Side-chain requirements of a nanobody directed against a helix-turn-helix domain protein

The target, a helix-turn-helix domain protein from Aeoliella mucimassa, posed a problem of mixed chemistry. The site consisted largely of loops bordered by helices, with aliphatic side chains lying among carboxylates and polar backbone groups. Covering nonpolar surface of this kind also strips water from its polar neighbours, which then need new partners. All structures and outcomes described here were computed, and none was verified by experiment.

The target sequence, which may be one domain of the protein, was: MNTSTKMLNPPQIAEMLGVGVAKVHGWIESGELTAINVATTSGGRPRWAIEPDEFERFKRSRSSTSTPKPAKRYRQPAGVIEFYK

The starting binder, a 118-residue nanobody (VHH), was: QVKLEESGGGLVQAGGSLRLSCAASGRTDSIYYMGWFRQTPGKERELVAAINWGTGRTHYADSVKGRFTISRDNAKSTVYLQMNSLKPEDTAVYYCAAFLGNRSSNYWGPGTQVTVSS

A model of the two together, with the target as the first chain:
């Protein structure tokens, strides 16, 4: 049941991990936890959805520590630059 | 710098089928997810189906599970929505979306009308 294809939201993840929702938003903003914006109104507040398998990947990455956590995936100057083009 | 073009919409009777296509062009190597949303006049746009571009993992709205199938062809940079057992309540403009992950800005297609008559 809890492993269905139903997407998770930040409050649900915060509850499952025992952290504040602001922590979850921080992981989304840093790119550590990948989410898509499913907001119903353009220009409004983002409505983050996280696939359950991404959440499981996220949990595995934290518990194993076999891959060092980078401070950032990329070093960027002011503004956003795509490094994979 | 991703451009999306939908096709395959039209008029169909209840119980029928349609297949929507969405071709992506431009910098498609940065796409994380592709998906379909739908919207009726005066109502909110809703997520219908989404597919992880790299892994092929899928997600569906409860209202379409078992009836709709999202799939992808990475070589053609195209996502498909196979819609079976269509109902009048499926009538909407269907929008293709490309998600680059953790960005509030998504790329959207112009939309294609699907009309299901009883």
């Amino acid at each position: 049941m809890n492993t269905s294809t139903k997407m998770l939201n930040p409050p649900q993840i915060a509850e499952m991990l025992g952290v504040g929702v602001a922590k979850v938003h921080g992981w989304i903003e840093s790119g550590e936890l990948t989410a898509i914006n499913v907001a119903t109104t353009s220009g409004g507040r983002p409505r983050w959805a996280i696939e359950p398998d991404e959440f499981e990947r996220f949990k595995r990455s934290r518990s194993s520590t076999s891959t060092p956590k980078p401070a950032k995936r990329y070093r960027q100057p002011a503004g956003v630059i795509e490094f994979y083009k | 710098q991703v451009k999306l073009e939908e096709s395959g919409g039209g008029l169909v009777q209840a119980g029928g089928s349609l297949r929507l296509s969405c071709a992506a062009s431009g910098r498609t190597d940065s796409i994380y997810y592709m998906g379909w949303f739908r919207q009726t006049p005066g109502k909110e746009r809703e997520l219908v189906a989404a597919i992880n571009w790299g892994t092929g993992r899928t997600h569906y709205a409860d209202s379409v599970k078992g009836r709709f199938t999202i799939s992808r062809d990475n070589a053609k940079s195209t996502v498909y929505l196979q819609m079976n057992s269509l109902k009048p309540e499926d009538t909407a403009v269907y929008y293709c979306a490309a998600f680059l992950g953790n960005r509030s800005s998504n790329y959207w297609g112009p939309g294609t009308q699907v009309t299901v008559s009883s």

Residues were numbered sequentially along each chain rather than by an antibody scheme. Each mutant was made from, and compared with, the best design then available, termed the reference. The first reference was the starting nanobody, which could not be placed on the target with confidence.

1. The mutant Asn102→Tyr + Asn106→Ser was predicted to associate with the target less readily than the reference. Both substitutions lay in CDR3, where they replaced amides with a bulky phenol and a short hydroxyl side chain. Neither parent nor mutant had a reliable binding mode, so contacts could not explain the difference, and both asparagines were retained.

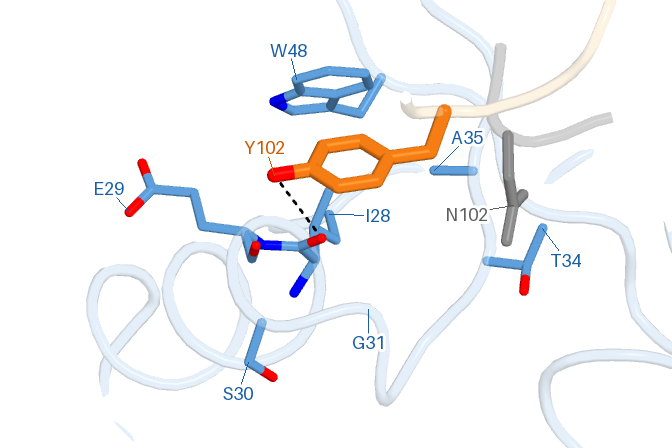
Asn102→Tyr is shown with target Ile28, Glu29, Thr34, Ala35 and Trp48, the old side chain in gray, the new one in orange and target residues in blue. Throughout, dashed lines are the polar contacts of just the one model drawn; the description keeps to bonds found in a majority of the models.

2. Arg103→Ala was introduced into CDR3, and the predicted outcome for binding was an improvement. The nanobody now took up a definite position, in which Ala103 only grazed target Trp48 and Ile81. Since the methyl group contributed so little contact, the benefit probably came from removing a long, charged side chain that was hard to accommodate beside these nonpolar residues. This mutant became the reference.

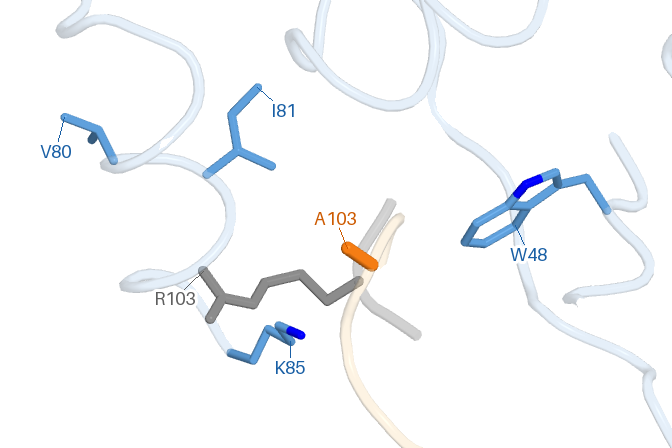
Arg103→Ala is shown with target Trp48, Val80, Ile81 and Lys85.

3. For Tyr32→Trp, the computed result was much poorer binding. In the reference, this CDR1 tyrosine lay against target Thr34 and Ile36 and hydrogen-bonded to target Glu51, thereby serving both the nonpolar and the acidic parts of the site. With tryptophan, no dependable arrangement of the complex was found. The indole is larger and holds its donor group in a different place, and presumably could not reproduce that fit. Tyr32 was kept.

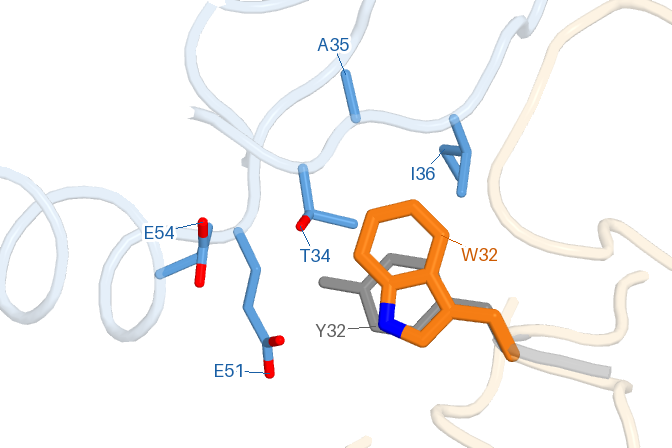
Tyr32→Trp is shown, with the mutant overlaid on the earlier design's pose, beside target Thr34, Ile36 and Glu51.

4. Tyr33→Met, at the next CDR1 position, amounted to a large predicted improvement. The tyrosine had packed against target Ile36 and Glu51 and hydrogen-bonded to the latter; methionine kept the packing but gave up the bond. In CDR2 of the binder, Asn52 gained packing against Glu51, while His59 gained both packing and a hydrogen bond there and lost its packing against target Thr5. The slimmer, flexible methionine appeared to cover the isoleucine while leaving the glutamate accessible to other binder residues. This mutant became the reference.

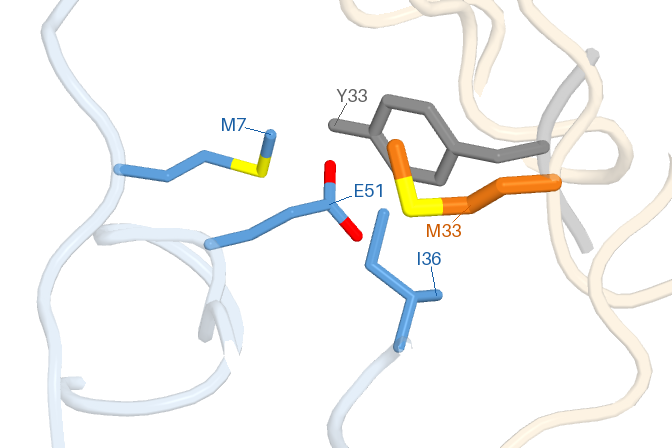
Tyr33→Met is shown with target Met7, Ile36 and Glu51.

5. Thr58→Ser + Phe99→Val was likely a major setback, according to the prediction. Binder Thr58, in CDR2, had made no persistent contact, whereas Phe99, in CDR3, had rested on target Ile36. The mutant could no longer be positioned reliably. Shrinking the phenyl ring to a valine side chain may have left the isoleucine poorly covered, although the two substitutions were not tested separately. Neither was carried forward.

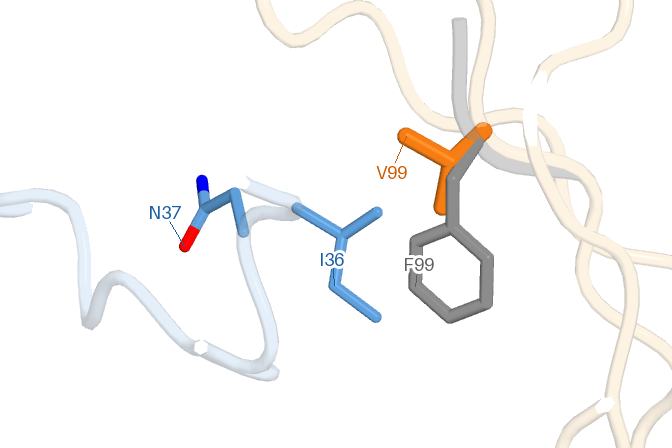
Phe99→Val is shown, with the mutant overlaid on the earlier design's pose, beside target Ile36 and Asn37.

6. Asn52→Arg was expected to weaken the complex. The CDR2 asparagine had hydrogen-bonded to and packed against target Glu51; arginine kept the packing and formed salt bridges with Glu51 and Asp53. Elsewhere, binder Tyr60, Phe99 and Asn106 gained contacts with target Thr5, Val38 and Ala39, respectively, while framework Phe37 lost its packing against target Thr40. These apparent gains did not account for the decline. Possibly the long side chain shifted the binder, or the ion pairs failed to repay the cost of desolvation. Asn52 was retained.

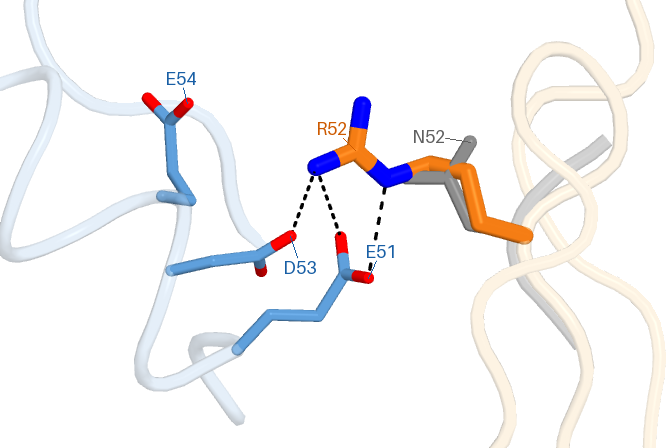
Asn52→Arg is shown with target Glu51, Asp53 and Glu54.

7. The Tyr32→Gln mutant was predicted to associate far less readily than the reference. Glutamine merely brushed target Thr34, and both the packing on Ile36 and the hydrogen bond to Glu51 disappeared. A new salt bridge between binder Asp62 and target Lys6, and new packing of binder Trp108 on target Thr40, did not compensate. Although an amide can donate hydrogen bonds, it seemed to lack the reach and flat surface of the phenol. The mutant was discarded.

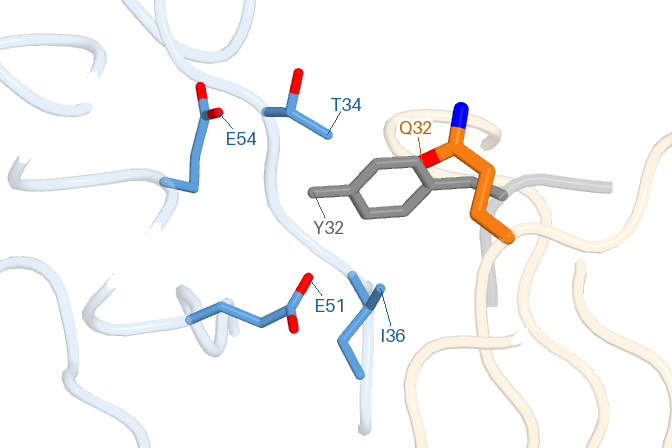
Tyr32→Gln is shown with target Thr34, Ile36, Glu51 and Glu54.

8. The binder next received Tyr32→Asn + Asn52→Tyr, and the modelled outcome was a steep decline in binding. Both original residues had hydrogen-bonded to target Glu51, and exchanging them between CDR1 and CDR2 left no credible binding mode. The same functional groups were still present, which suggested that their placement mattered, but the share of each substitution could not be determined. The reference was unchanged.

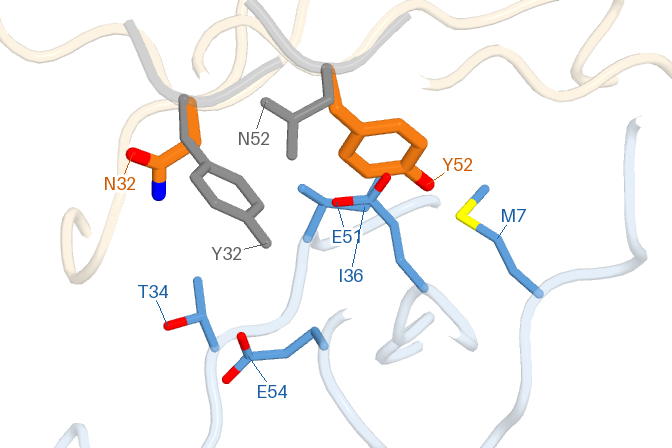
Tyr32→Asn + Asn52→Tyr is shown, with the mutant overlaid on the earlier design's pose, beside target Met7, Thr34, Ile36 and Glu51.

9. With Met33→Tyr + Asn102→Gly, the calculation pointed to much poorer binding. Binder Met33 had packed against target Ile36 and Glu51. Binder Asn102 had hydrogen-bonded to the backbone of target Ile28, Leu33 and Ala35, packed against Ile28 and Thr34, and paired its own backbone with that of Ala35. The mutant had no well-defined position. Glycine removes the amide and loosens the loop, which plausibly added to the cost of restoring Tyr33, though its effect was not isolated. Both substitutions were dropped.

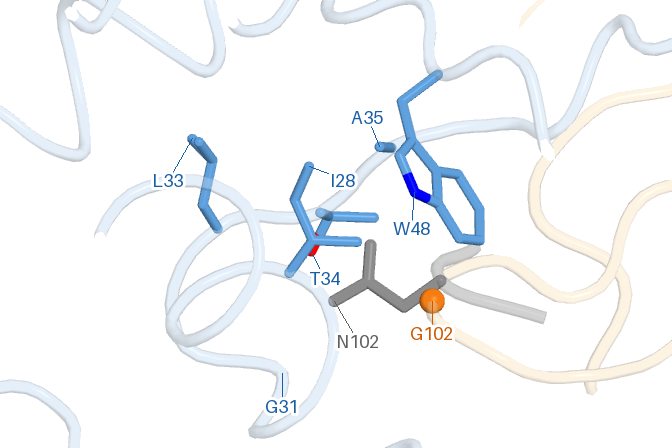
Asn102→Gly is shown with target Ile28, Leu33, Thr34 and Ala35.

10. Thr58→Glu was, in sum, a neutral change for predicted binding. The CDR2 threonine had no lasting partner, and glutamate made only glancing contact with Thr3, Ser4 and Thr5 near the target's N-terminus. A carboxylate at this peripheral position could probably remain solvated, neither adding to the interface nor disturbing it. The reference kept Thr58.

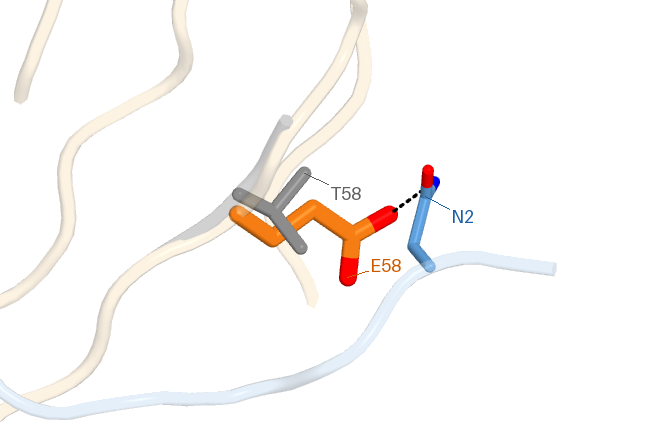
Thr58→Glu is shown with target Asn2.

11. Gly101→Arg + Ser104→Arg, both in CDR3, was likely an improvement in the modelled complex. Gly101 had scarcely reached target Thr34 and Ala35, whereas Arg101 packed against Thr34. Arg104 preserved the serine's backbone hydrogen bond to target Asn37 and added packing against Pro46 and Trp48. Binder His59 also regained its packing on target Thr5. Neither arginine formed a salt bridge, so the gain may have come from long side chains covering additional surface; it could not be assigned to either alone. The double mutant became the reference.

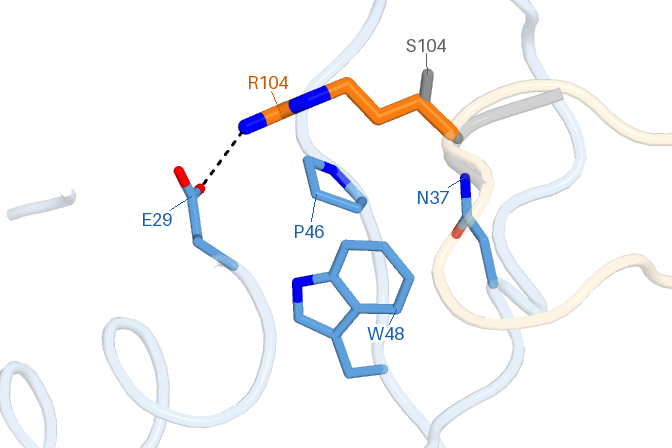
Ser104→Arg is shown with target Glu29, Asn37, Pro46 and Trp48.

12. Tyr32→Ile was expected to weaken the complex severely. Isoleucine still packed against target Ile36, but lost the tyrosine's contact with Thr34 and could not hydrogen-bond to Glu51. Farther away, binder His59 no longer packed on target Thr5, nor binder Arg104 on target Trp48. Nonpolar contact alone thus appeared insufficient at position 32, and the distant losses suggested that the tyrosine helped to orient the whole binder. It was again retained.

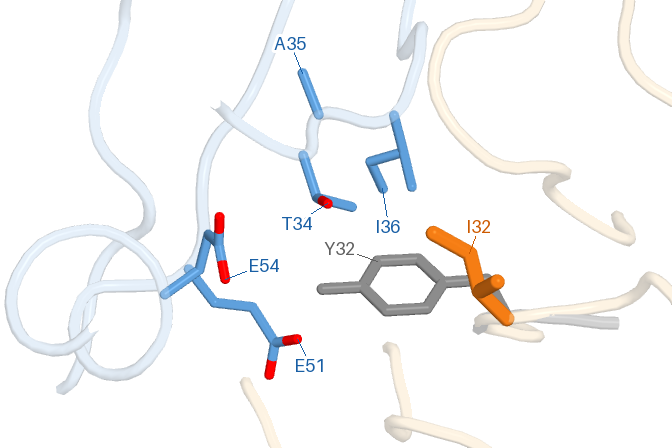
Tyr32→Ile is shown with target Thr34, Ile36 and Glu51.

13. The Tyr32→Met + Phe99→Ser mutant was predicted to associate much less readily than the reference. It lacked both aromatic rings that had lain against target Ile36, together with the tyrosine's hydrogen bond to Glu51, and it could not be placed with confidence. Because every single replacement of Tyr32 had been very costly, that loss might have sufficed, and the contribution of Ser99 remained unknown. The mutant was set aside.

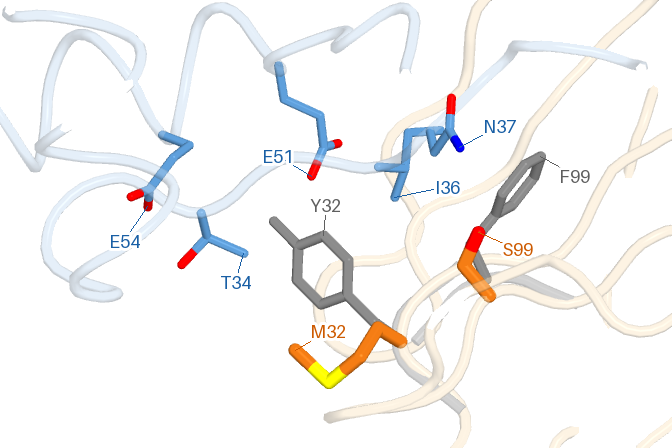
Tyr32→Met + Phe99→Ser is shown, with the mutant overlaid on the earlier design's pose, beside target Thr34, Ile36, Asn37 and Glu51.

14. Met33→Tyr + Arg104→Tyr was introduced, and the predicted outcome was a decline in binding. Tyr104 kept the backbone hydrogen bond to target Asn37 and the packing on Pro46 and Trp48, adding a hydrogen bond to Glu29; binder Phe99 gained packing on Asn37. Tyr33 kept methionine's contacts and hydrogen-bonded to target Glu51. However, binder Tyr32 and His59 lost their hydrogen bonds to that glutamate, and Asn52 lost its packing against it. This disturbance seemed the likelier cause, although the mutant could not by itself separate the substitutions. Neither was adopted.

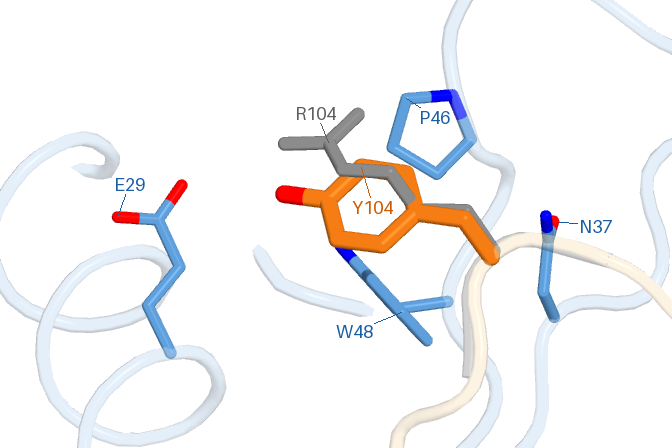
Arg104→Tyr is shown with target Glu29, Asn37, Pro46 and Trp48.

15. For Met33→Tyr alone, the computed result was poorer binding. The tyrosine still packed on target Ile36, but exchanged methionine's packing against Glu51 for a hydrogen bond. Binder Tyr32, Asn52 and His59 suffered the same losses at Glu51 as before, despite added packing of binder Phe99 on target Asn37 and Val38. Tyr33 therefore appeared to compete with its neighbours for the carboxylate, and could explain the preceding decline without any harm from Tyr104. Met33 was kept.

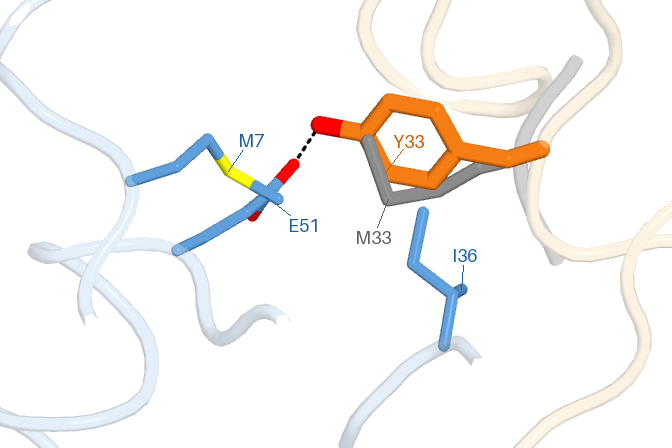
Met33→Tyr is shown with target Met7, Ile36 and Glu51.

16. Arg57→Ala + Phe99→Arg amounted to a large predicted setback. It removed the salt bridge between Arg57, in CDR2, and target Asp53, and introduced a charge where Phe99 had covered target Ile36. No reliable complex was obtained. Either the lost ion pair or a guanidinium group against a hydrophobic side chain could have been responsible, and the reference stood.

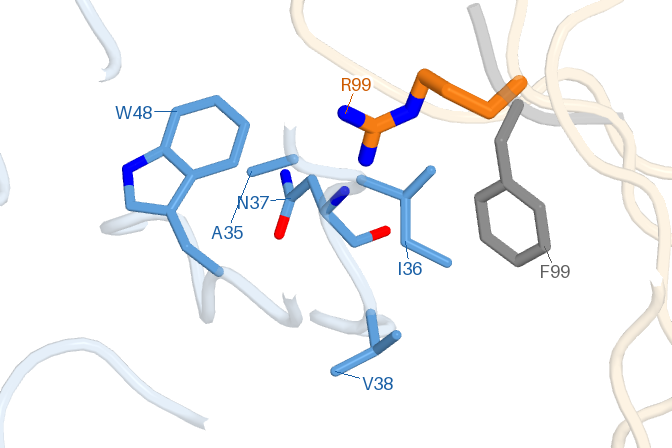
Phe99→Arg is shown, with the mutant overlaid on the earlier design's pose, beside target Ile36, Asn37, Val38 and Trp48.

The best design overall was mutant 11, which carried Tyr33→Met + Gly101→Arg + Arg103→Ala + Ser104→Arg. It was predicted to bind far better than the starting nanobody, and its interface was modelled with confidence.

Its sequence was: QVKLEESGGGLVQAGGSLRLSCAASGRTDSIYMMGWFRQTPGKERELVAAINWGTGRTHYADSVKGRFTISRDNAKSTVYLQMNSLKPEDTAVYYCAAFLRNARSNYWGPGTQVTVSS

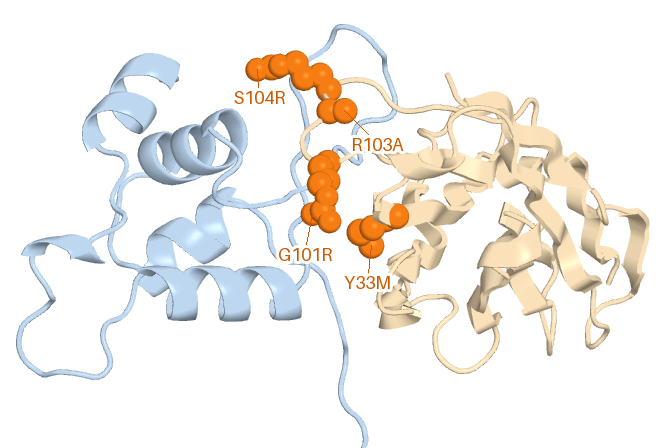
The final complex is shown with the target in pale blue, the binder in pale orange and the side chains that differ from the start as orange spheres.

Taken together, the predictions favored a binder built around target Ile36 and Glu51. Position 32 called for tyrosine, whose ring covered Thr34 and Ile36 while it hydrogen-bonded to Glu51. Position 33 was better served by flexible, nonpolar methionine, which left that glutamate available to the compact polar side chains of binder Asn52 and His59. Phe99 added cover for Ile36, Asn102 engaged the target backbone at Ile28, Leu33 and Ala35, and Arg57 paired with target Asp53; these three were only changed alongside other residues, so their individual importance was less certain.

Around this core, the predictions favored a small residue at binder position 103 and, as a pair, long side chains at 101 and 104 reaching target Thr34, Pro46 and Trp48. Framework Phe37, Arg45 and Trp108 packed against target Thr40 but were never varied, and position 58 tolerated an acidic residue. The changes to avoid were replacing Tyr32, restoring tyrosine at 33 or arginine at 103, and placing arginine at 52. On this target, an added hydrogen bond or salt bridge to Glu51 did not in itself improve predicted binding; the models preferred side chains that fitted around it together.